The target is an ArnR1-like winged helix-turn-helix domain-containing protein from a Candidatus Bathyarchaeota archaeon.

Target sequence: MGDAIGAILRLLEDGEWHDINEILAVTRLSREGLLKVLKFLESFGFIVISSENGCVMLREEVRELLLRIQRRAGCSTGC

Starting nanobody, numbered sequentially rather than by an antibody scheme: QVQLQESGGGLVQAGGSLRLSCVASGRTSGLYAMVWFRQAPGKERKFVAAIEGERISYAESVKGRFTISRDNAKNTVHLQMNSLKPEDTAVYYCHSQDDYTDEHYWGKGTQVTVSS

Co-folded model of the target and the binder:
């Protein structure tokens, strides 16, 4: 579960919309498992799910926060 | 068991076109979505396009140049690639997941090489 959330957030860090089937393929989760994780992330305000329920995107304020955390941990790049 | 097989790759000059196909065989009744990925030398595998029923999605880098479609039998998916660029050079893979068993299936890939 924790590994799946991290993988999804890393995938979404480009700030683009990502198709749910892309996320399924990258994470290798069951469809049911992915939907539970996505609902969790949405409920905590991490992601936006499109009205057609076909794609997701990291909320911009969360993306900015995550990128700021990466910059503070810059020594971990390539470590 | 399900097998996915890509075809249609090859060498093409920049600005040219190729049409890839992915054929699903075996117990395909649970395969609803089909996804194209590509992997360039030394890079990680990246999303290209997906088709799920009537819904279609594209990576930003290919919008307007690539078109995904599915034939009437729904066991074959195509990727029409136009206005090809050297950056499109990669092995192209198709993927699907069985909605009943949650099994993930990948094809062996087809090489696309775009020369400048």
């Amino acid at each position: 579960m924790g590994d799946a959330i991290g993988a999804i957030l890393r995938l979404l860090e480009d700030g683009e919309w990502h198709d749910i089937n892309e996320i399924l393929a990258v994470t290798r989760l069951s469809r049911e498992g992915l939907l539970k994780v996505l609902k969790f992330l949405e409920s905590f305000g991490f992601i936006v799910i499109s009205s057609e329920n076909g794609c997701v995107m990291l909320r911009e304020e969360v993306r900015e926060l995550l990128l700021r955390i990466q910059r503070r941990a810059g020594c971990s790049t390539g470590c | 068991q399900v097998q996915l097989q890509e075809s249609g790759g090859g060498l093409v000059q920049a600005g040219g076109s190729l049409r890839l196909s992915c054929v699903a065989s075996g117990r395909t009744s649970g395969l609803y979505a089909m996804v194209w990925f590509r992997q360039a030398p030394g890079k990680e595998r990246k999303f290209v396009a997906a088709i799920e029923g009537e819904r279609i999605s594209y990576a930003e880098s290919v919008k307007g140049r690539f078109t995904i479609s599915r034939d009437n039998a729904k066991n074959t998916v195509h990727l029409q690639m136009n206005s090809l660029k050297p950056e499109d050079t990669a092995v192209y893979y198709c993927h699907s997941q069985d909605d009943y068993t949650d099994e993930h299936y990948w094809g062996k890939g087809t090489q696309v090489t775009v020369s400048s």

All structures and outcomes here come from computation, not from experiment.

What does E52→H do to the starting nanobody? In CDR2, E52 hydrogen-bonds to the target's N21 and forms a salt bridge with its R31.

Result: A large predicted loss, and the variant cannot be placed reliably on the target. Histidine lacks the negative charge, so R31 may be left without a partner it needs. The starting design remains the current lead.

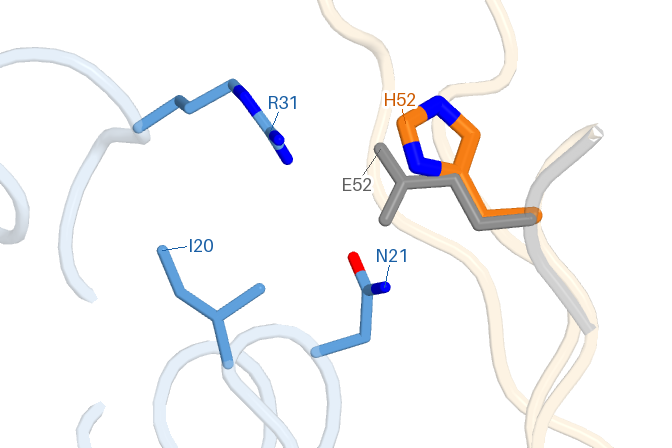
E52→H laid onto the earlier pose near target I20, N21 and R31, with the old side chain gray, the new one orange and target residues blue. These views use one predicted model apiece and draw its polar contacts as dashes; the text goes by what most predictions agree on, which may be fewer bonds.

How does Q97→N fare? This CDR3 glutamine hydrogen-bonds to the backbone of target L29.

Result: The variant ranks higher and becomes the current lead. N97 gives up that bond and rests against target L24. Asparagine is the same amide on a shorter stalk, and it may simply fit this spot more comfortably.

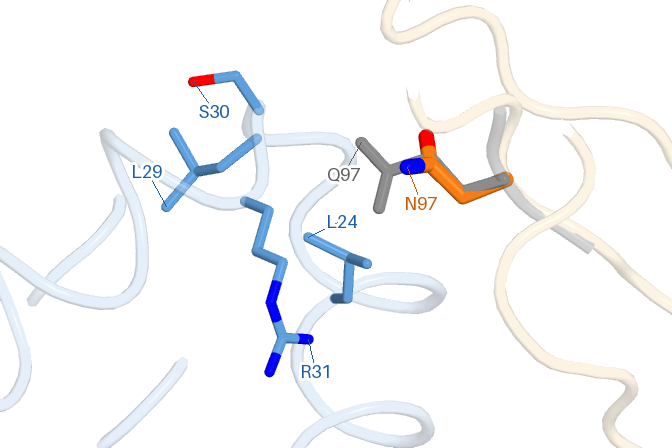
Q97→N with target L24, L29, S30 and R31.

What happens with A33→D? The small CDR1 alanine sits against target N21.

Result: It scores far below the current lead. D33 keeps the N21 contact and adds a salt bridge to target R31, so the contacts alone do not explain the drop. One possibility is repulsion from the binder's E52, another acid in the same area.

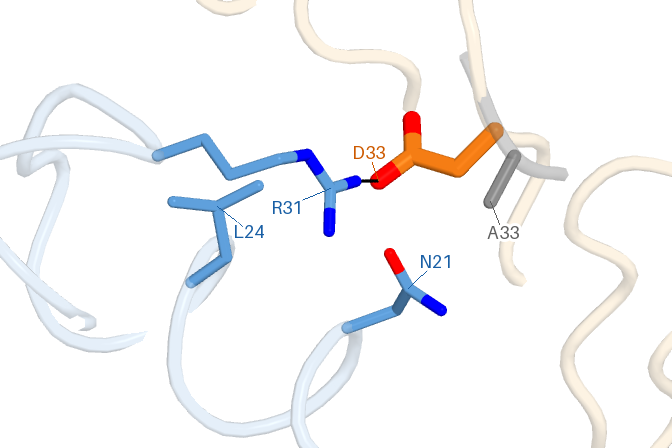
A33→D with target N21, L24 and R31.

What about S57→N + N97→E? In CDR2, S57 touches and hydrogen-bonds to target D19, while N97 lies against target L24.

Result: A predicted gain, and both mutations are carried forward. N57 keeps hold of D19 and also bonds to the backbone of target N53. E97 stays on L24 and forms a salt bridge with target R31. The binder's R55 loses its bridge to D19 and moves a backbone hydrogen bond from target N53 to S51. Either mutation could be responsible for the improvement.

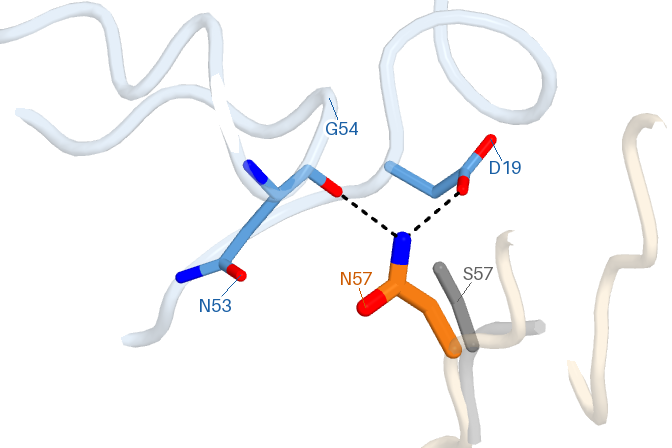
S57→N with target D19, N53 and G54.

How does A33→D behave in this new background? A33 still touches target N21.

Result: The mutation is predicted to be strongly deleterious, and no dependable binding arrangement emerges. With the binder's E52, E97 and D99 already in the region around target R31, another acid may concentrate too much negative charge.

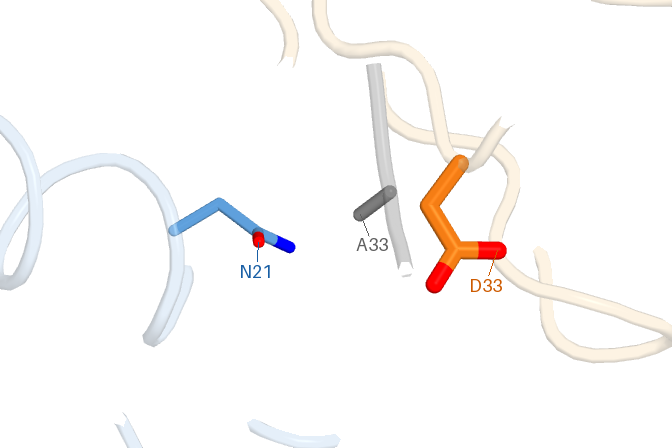
A33→D with target N21.

What is the effect of Y32→W + A50→R + R55→L? Y32 in CDR1 grazes target R31, and A50 in CDR2 sits against target D19. R55 bonds to the backbone of target S51 and E52 and lies along N53 and G54.

Result: The variant ranks much lower, with its placement uncertain. Leucine's side chain cannot make arginine's hydrogen bonds, and an arginine may not fit where an alanine was. The three effects cannot be separated.

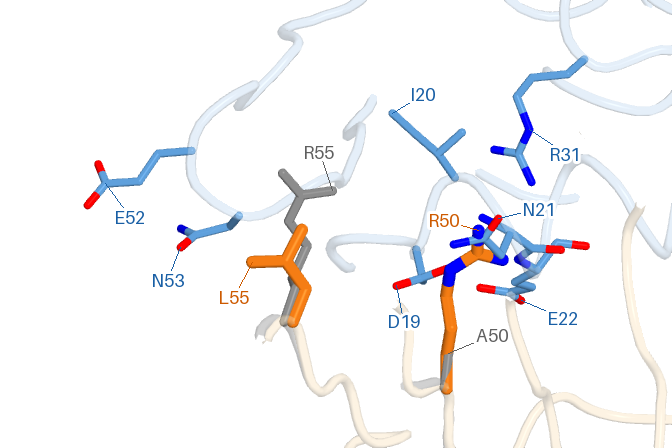
R55→L and A50→R laid onto the earlier pose, with target D19, I20, N21, E22, R31, E52 and N53.

And Y32→I + R55→A + D99→L? Y32 brushes target R31, R55 holds the target loop from S51 to G54, and D99 in CDR3 forms a salt bridge with R31.

Result: Far inferior by the score, and the model finds no convincing complex. Stripping polar contacts from both the loop and R31 is a plausible cause.

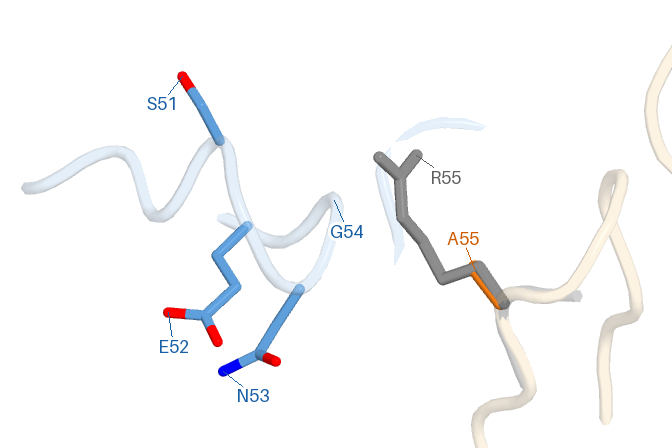
R55→A laid onto the earlier pose, with target S51, E52, N53 and G54.

What comes of A33→D + E52→H + E97→N? A33 touches target N21, and E52 hydrogen-bonds to it. E97 contacts target L24 and pairs with R31.

Result: This variant scores above the current lead and replaces it. D33 touches N21 and takes up a salt bridge to R31, H52 both bonds to and leans on N21, and N97 stays against L24.

A33→D and E52→H were each heavy losses alone, so context matters. A reasonable inference is that this site favors an acid at binder position 33 or 52, but not at both. E52→H alone left neither position acidic, A33→D alone made both acidic, and together they relocate the charge. The return to N97 may also ease the crowding of acids.

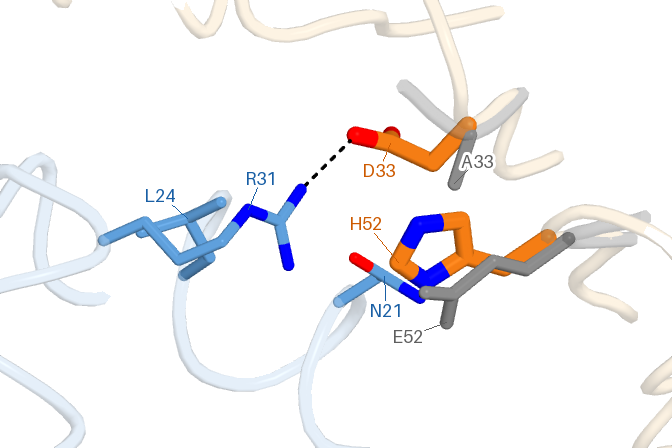
E52→H and A33→D with target N21, L24 and R31.

Where does D33→L + N57→S + N97→Q land? D33 contacts target N21 and R31, N57 bonds to target D19 and the N53 backbone, and N97 touches target L24.

Result: Far below the current lead, without a trustworthy pose. Two mutations restore starting residues, while leucine leaves positions 33 and 52 both without an acid, which may be the larger problem.

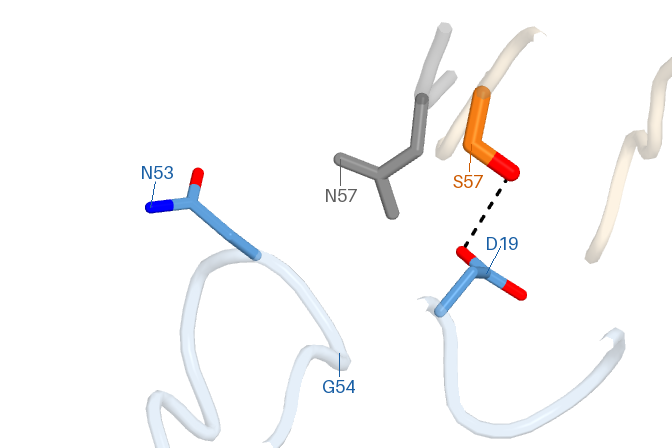
N57→S with target D19, N53 and G54.

What do A50→S + N97→D bring? A50 rests against target D19, and N97 against target L24.

Result: A large predicted loss. Yet S50 gains a hydrogen bond to D19, and D97 keeps L24 while adding a salt bridge to target R31. Since the binder's D33 and D99 already pair with R31, excess charge is again a suspect, though the serine could also be at fault.

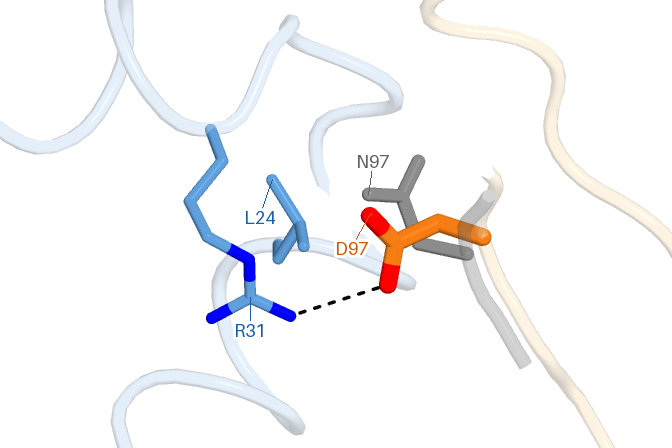
N97→D with target L24 and R31.

How do H52→N + N57→Q compare? H52 touches and bonds to target N21, and N57 links target D19 with the backbone of N53.

Result: The pair ranks much lower and yields no reliable docking. Both replacements can still form hydrogen bonds, which suggests that shape and reach matter at one or both of these CDR2 positions.

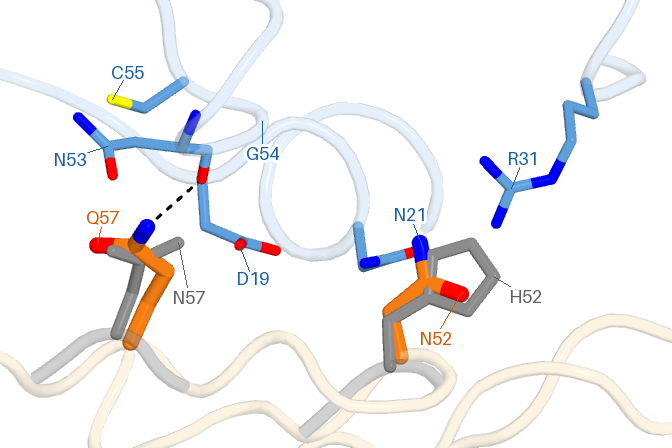
N57→Q and H52→N with target D19, N21, R31, N53, G54 and C55.

What follows from V35→L + A50→N? V35 in CDR1 lies against target N21, and A50 against target D19.

Result: These mutations are predicted to be highly deleterious. Both new residues keep their neighbors, and the binder's D102 gains a bond to the backbone of target R31. However, D33 loses its bridge to R31, and framework W106 leaves target A25. The added bulk may nudge the two surfaces out of register.

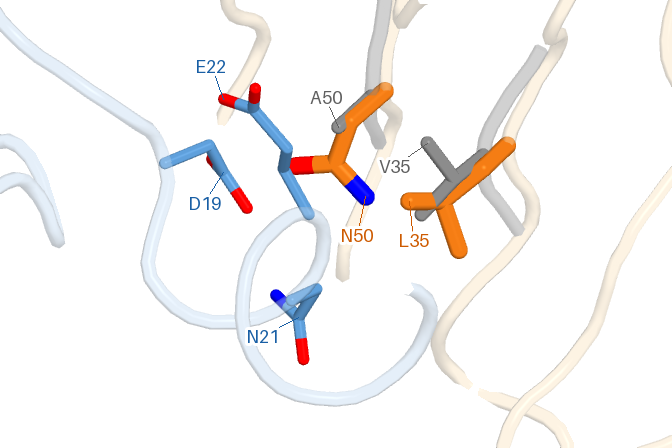
V35→L and A50→N with target D19, N21 and E22.

What about V35→K + N57→S + H104→Y? V35 touches target N21, and N57 bonds to target D19 and N53. In CDR3, H104 lies against target L24 and R28 and bonds to the backbone of R28 and L29.

Result: The variant scores far lower, and the nanobody adopts a different pose. K35 forms a salt bridge with target E22, which S57 also touches, while Y104 bonds to target E13 and contacts D14. The larger residues at 35 and 104 may not fit the earlier arrangement, and the new contacts apparently do not compensate.

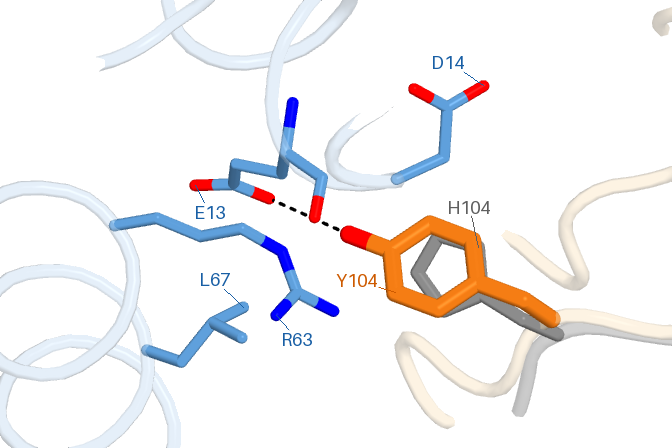
H104→Y with the old binder laid onto the new pose, near target E13, D14, R63 and L67.

How does D102→G perform? This CDR3 aspartate sits against target S30.

Result: It is inferior by the score. G102 makes no lasting contact with the target. Glycine removes the side chain and may also loosen the loop, so even this modest contact seems useful.

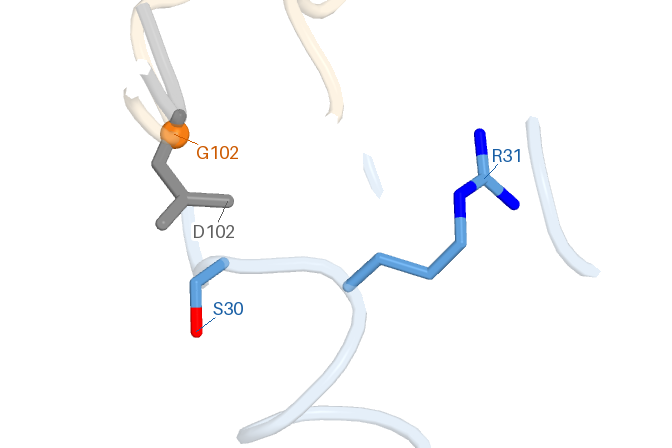
D102→G with target S30 and R31.

What does V35→H + D99→Q do? V35 contacts target N21, while D99 lies against target R31 and pairs with its charge.

Result: A steep predicted loss, with no well-defined complex. Histidine adds bulk at position 35, and neutral glutamine cannot form the salt bridge. Either could be enough.

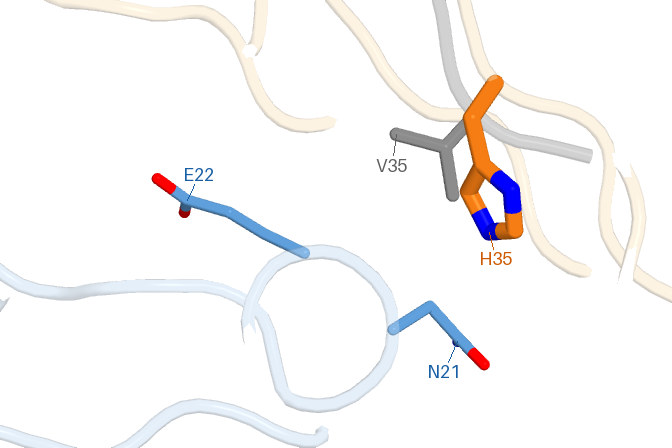
V35→H with target N21 and E22.

What is the effect of D33→L by itself? D33 touches target N21 and bridges to R31.

Result: The variant ranks far lower and cannot be positioned with confidence. This isolates position 33 as important in the current lead. Leucine branches much like aspartate but is larger and nonpolar, probably a poor match for asparagine and arginine.

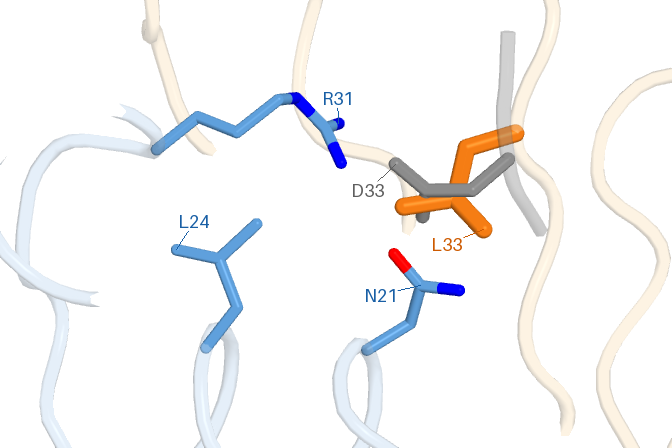
D33→L with target N21, L24 and R31.

How does D33→P + D99→E + H104→S turn out? D33 and D99 both pair with target R31, and D33 also touches N21. H104 contacts target L24, R28 and L29.

Result: It scores below the current lead. P33 keeps only N21, E99 hardly reaches R31, and S104 has no consistent partner. The binder's D102 picks up a bond to the R31 backbone. The lost contacts fit the decline, but do not explain why it is milder than with D33→L alone.

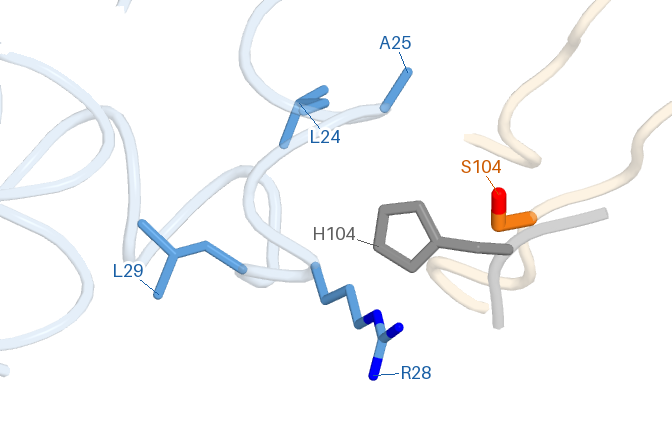
H104→S with target L24, A25, R28 and L29.

What happens with D33→G + N57→G + H95→T? D33 engages target N21 and R31, N57 engages target D19 and N53, and H95 in CDR3 rests on target A25.

Result: The combination is predicted to be very deleterious, and its pose is unresolved. Shrinking side chains in all three CDRs probably removes too much of the contact surface.

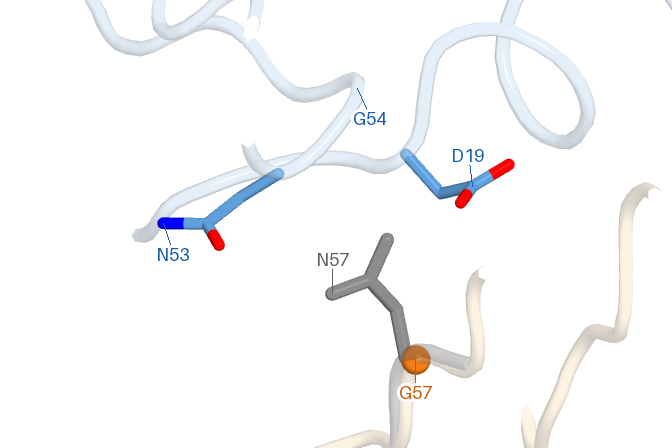
N57→G laid onto the earlier pose, with target D19, N53 and G54.

And what of D33→T + N57→S + D102→E? D33 contacts target N21 and R31, N57 bonds to target D19 and N53, and D102 touches target S30.

Result: Far inferior by the score. T33 keeps N21 but offers R31 a hydrogen bond in place of a salt bridge. S57 holds D19 without reaching N53, and E102 stays on S30. The binder's A50 also loses D19, and H52 loses its bond to N21. Several weakened contacts may be adding up.

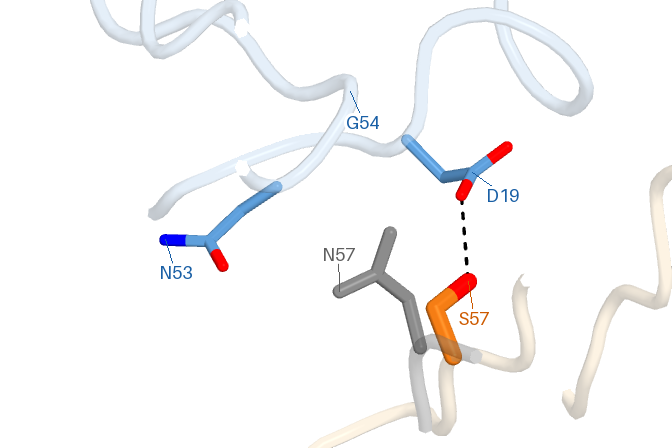
N57→S with target D19, N53 and G54.

The best design overall carries A33→D + E52→H + S57→N + Q97→N. It ranks far above the starting nanobody, and its interface is predicted with confidence.

Final sequence: QVQLQESGGGLVQAGGSLRLSCVASGRTSGLYDMVWFRQAPGKERKFVAAIHGERINYAESVKGRFTISRDNAKNTVHLQMNSLKPEDTAVYYCHSNDDYTDEHYWGKGTQVTVSS

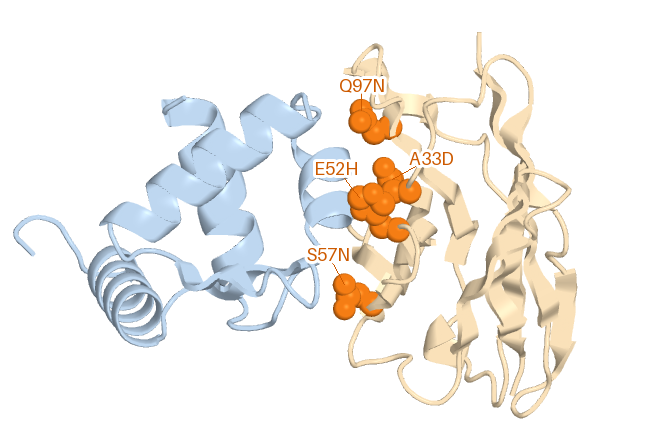
The final complex, with the target pale blue, the binder pale orange and the side chains that differ from the start as orange spheres.

For this target, the predictions favor carefully placed negative charge around its R31, supplied by the binder's D33 and D99, with H52 bonding to target N21 and a short, neutral N97 against target L24. They also favor hydrogen-bonding side chains in CDR2, where N57 spans target D19 and N53, and R55 holds the target's S51 to G54 loop.

In CDR3, the best design keeps D102 on target S30, H104 on target L24, R28 and L29, and H95 on target A25. The framework aromatics F37, F47 and W106 cover target D19, E22, A25 and V26, though they were never varied.

The predictions argue against acids at both binder positions 33 and 52, or at neither, and against stripping side chains from the contacting loops. Small residues such as V35 and A50 look safest, although their larger replacements were only tried alongside other mutations. An extra salt bridge is no guarantee of a predicted gain, so each charge is best judged together with its neighbors.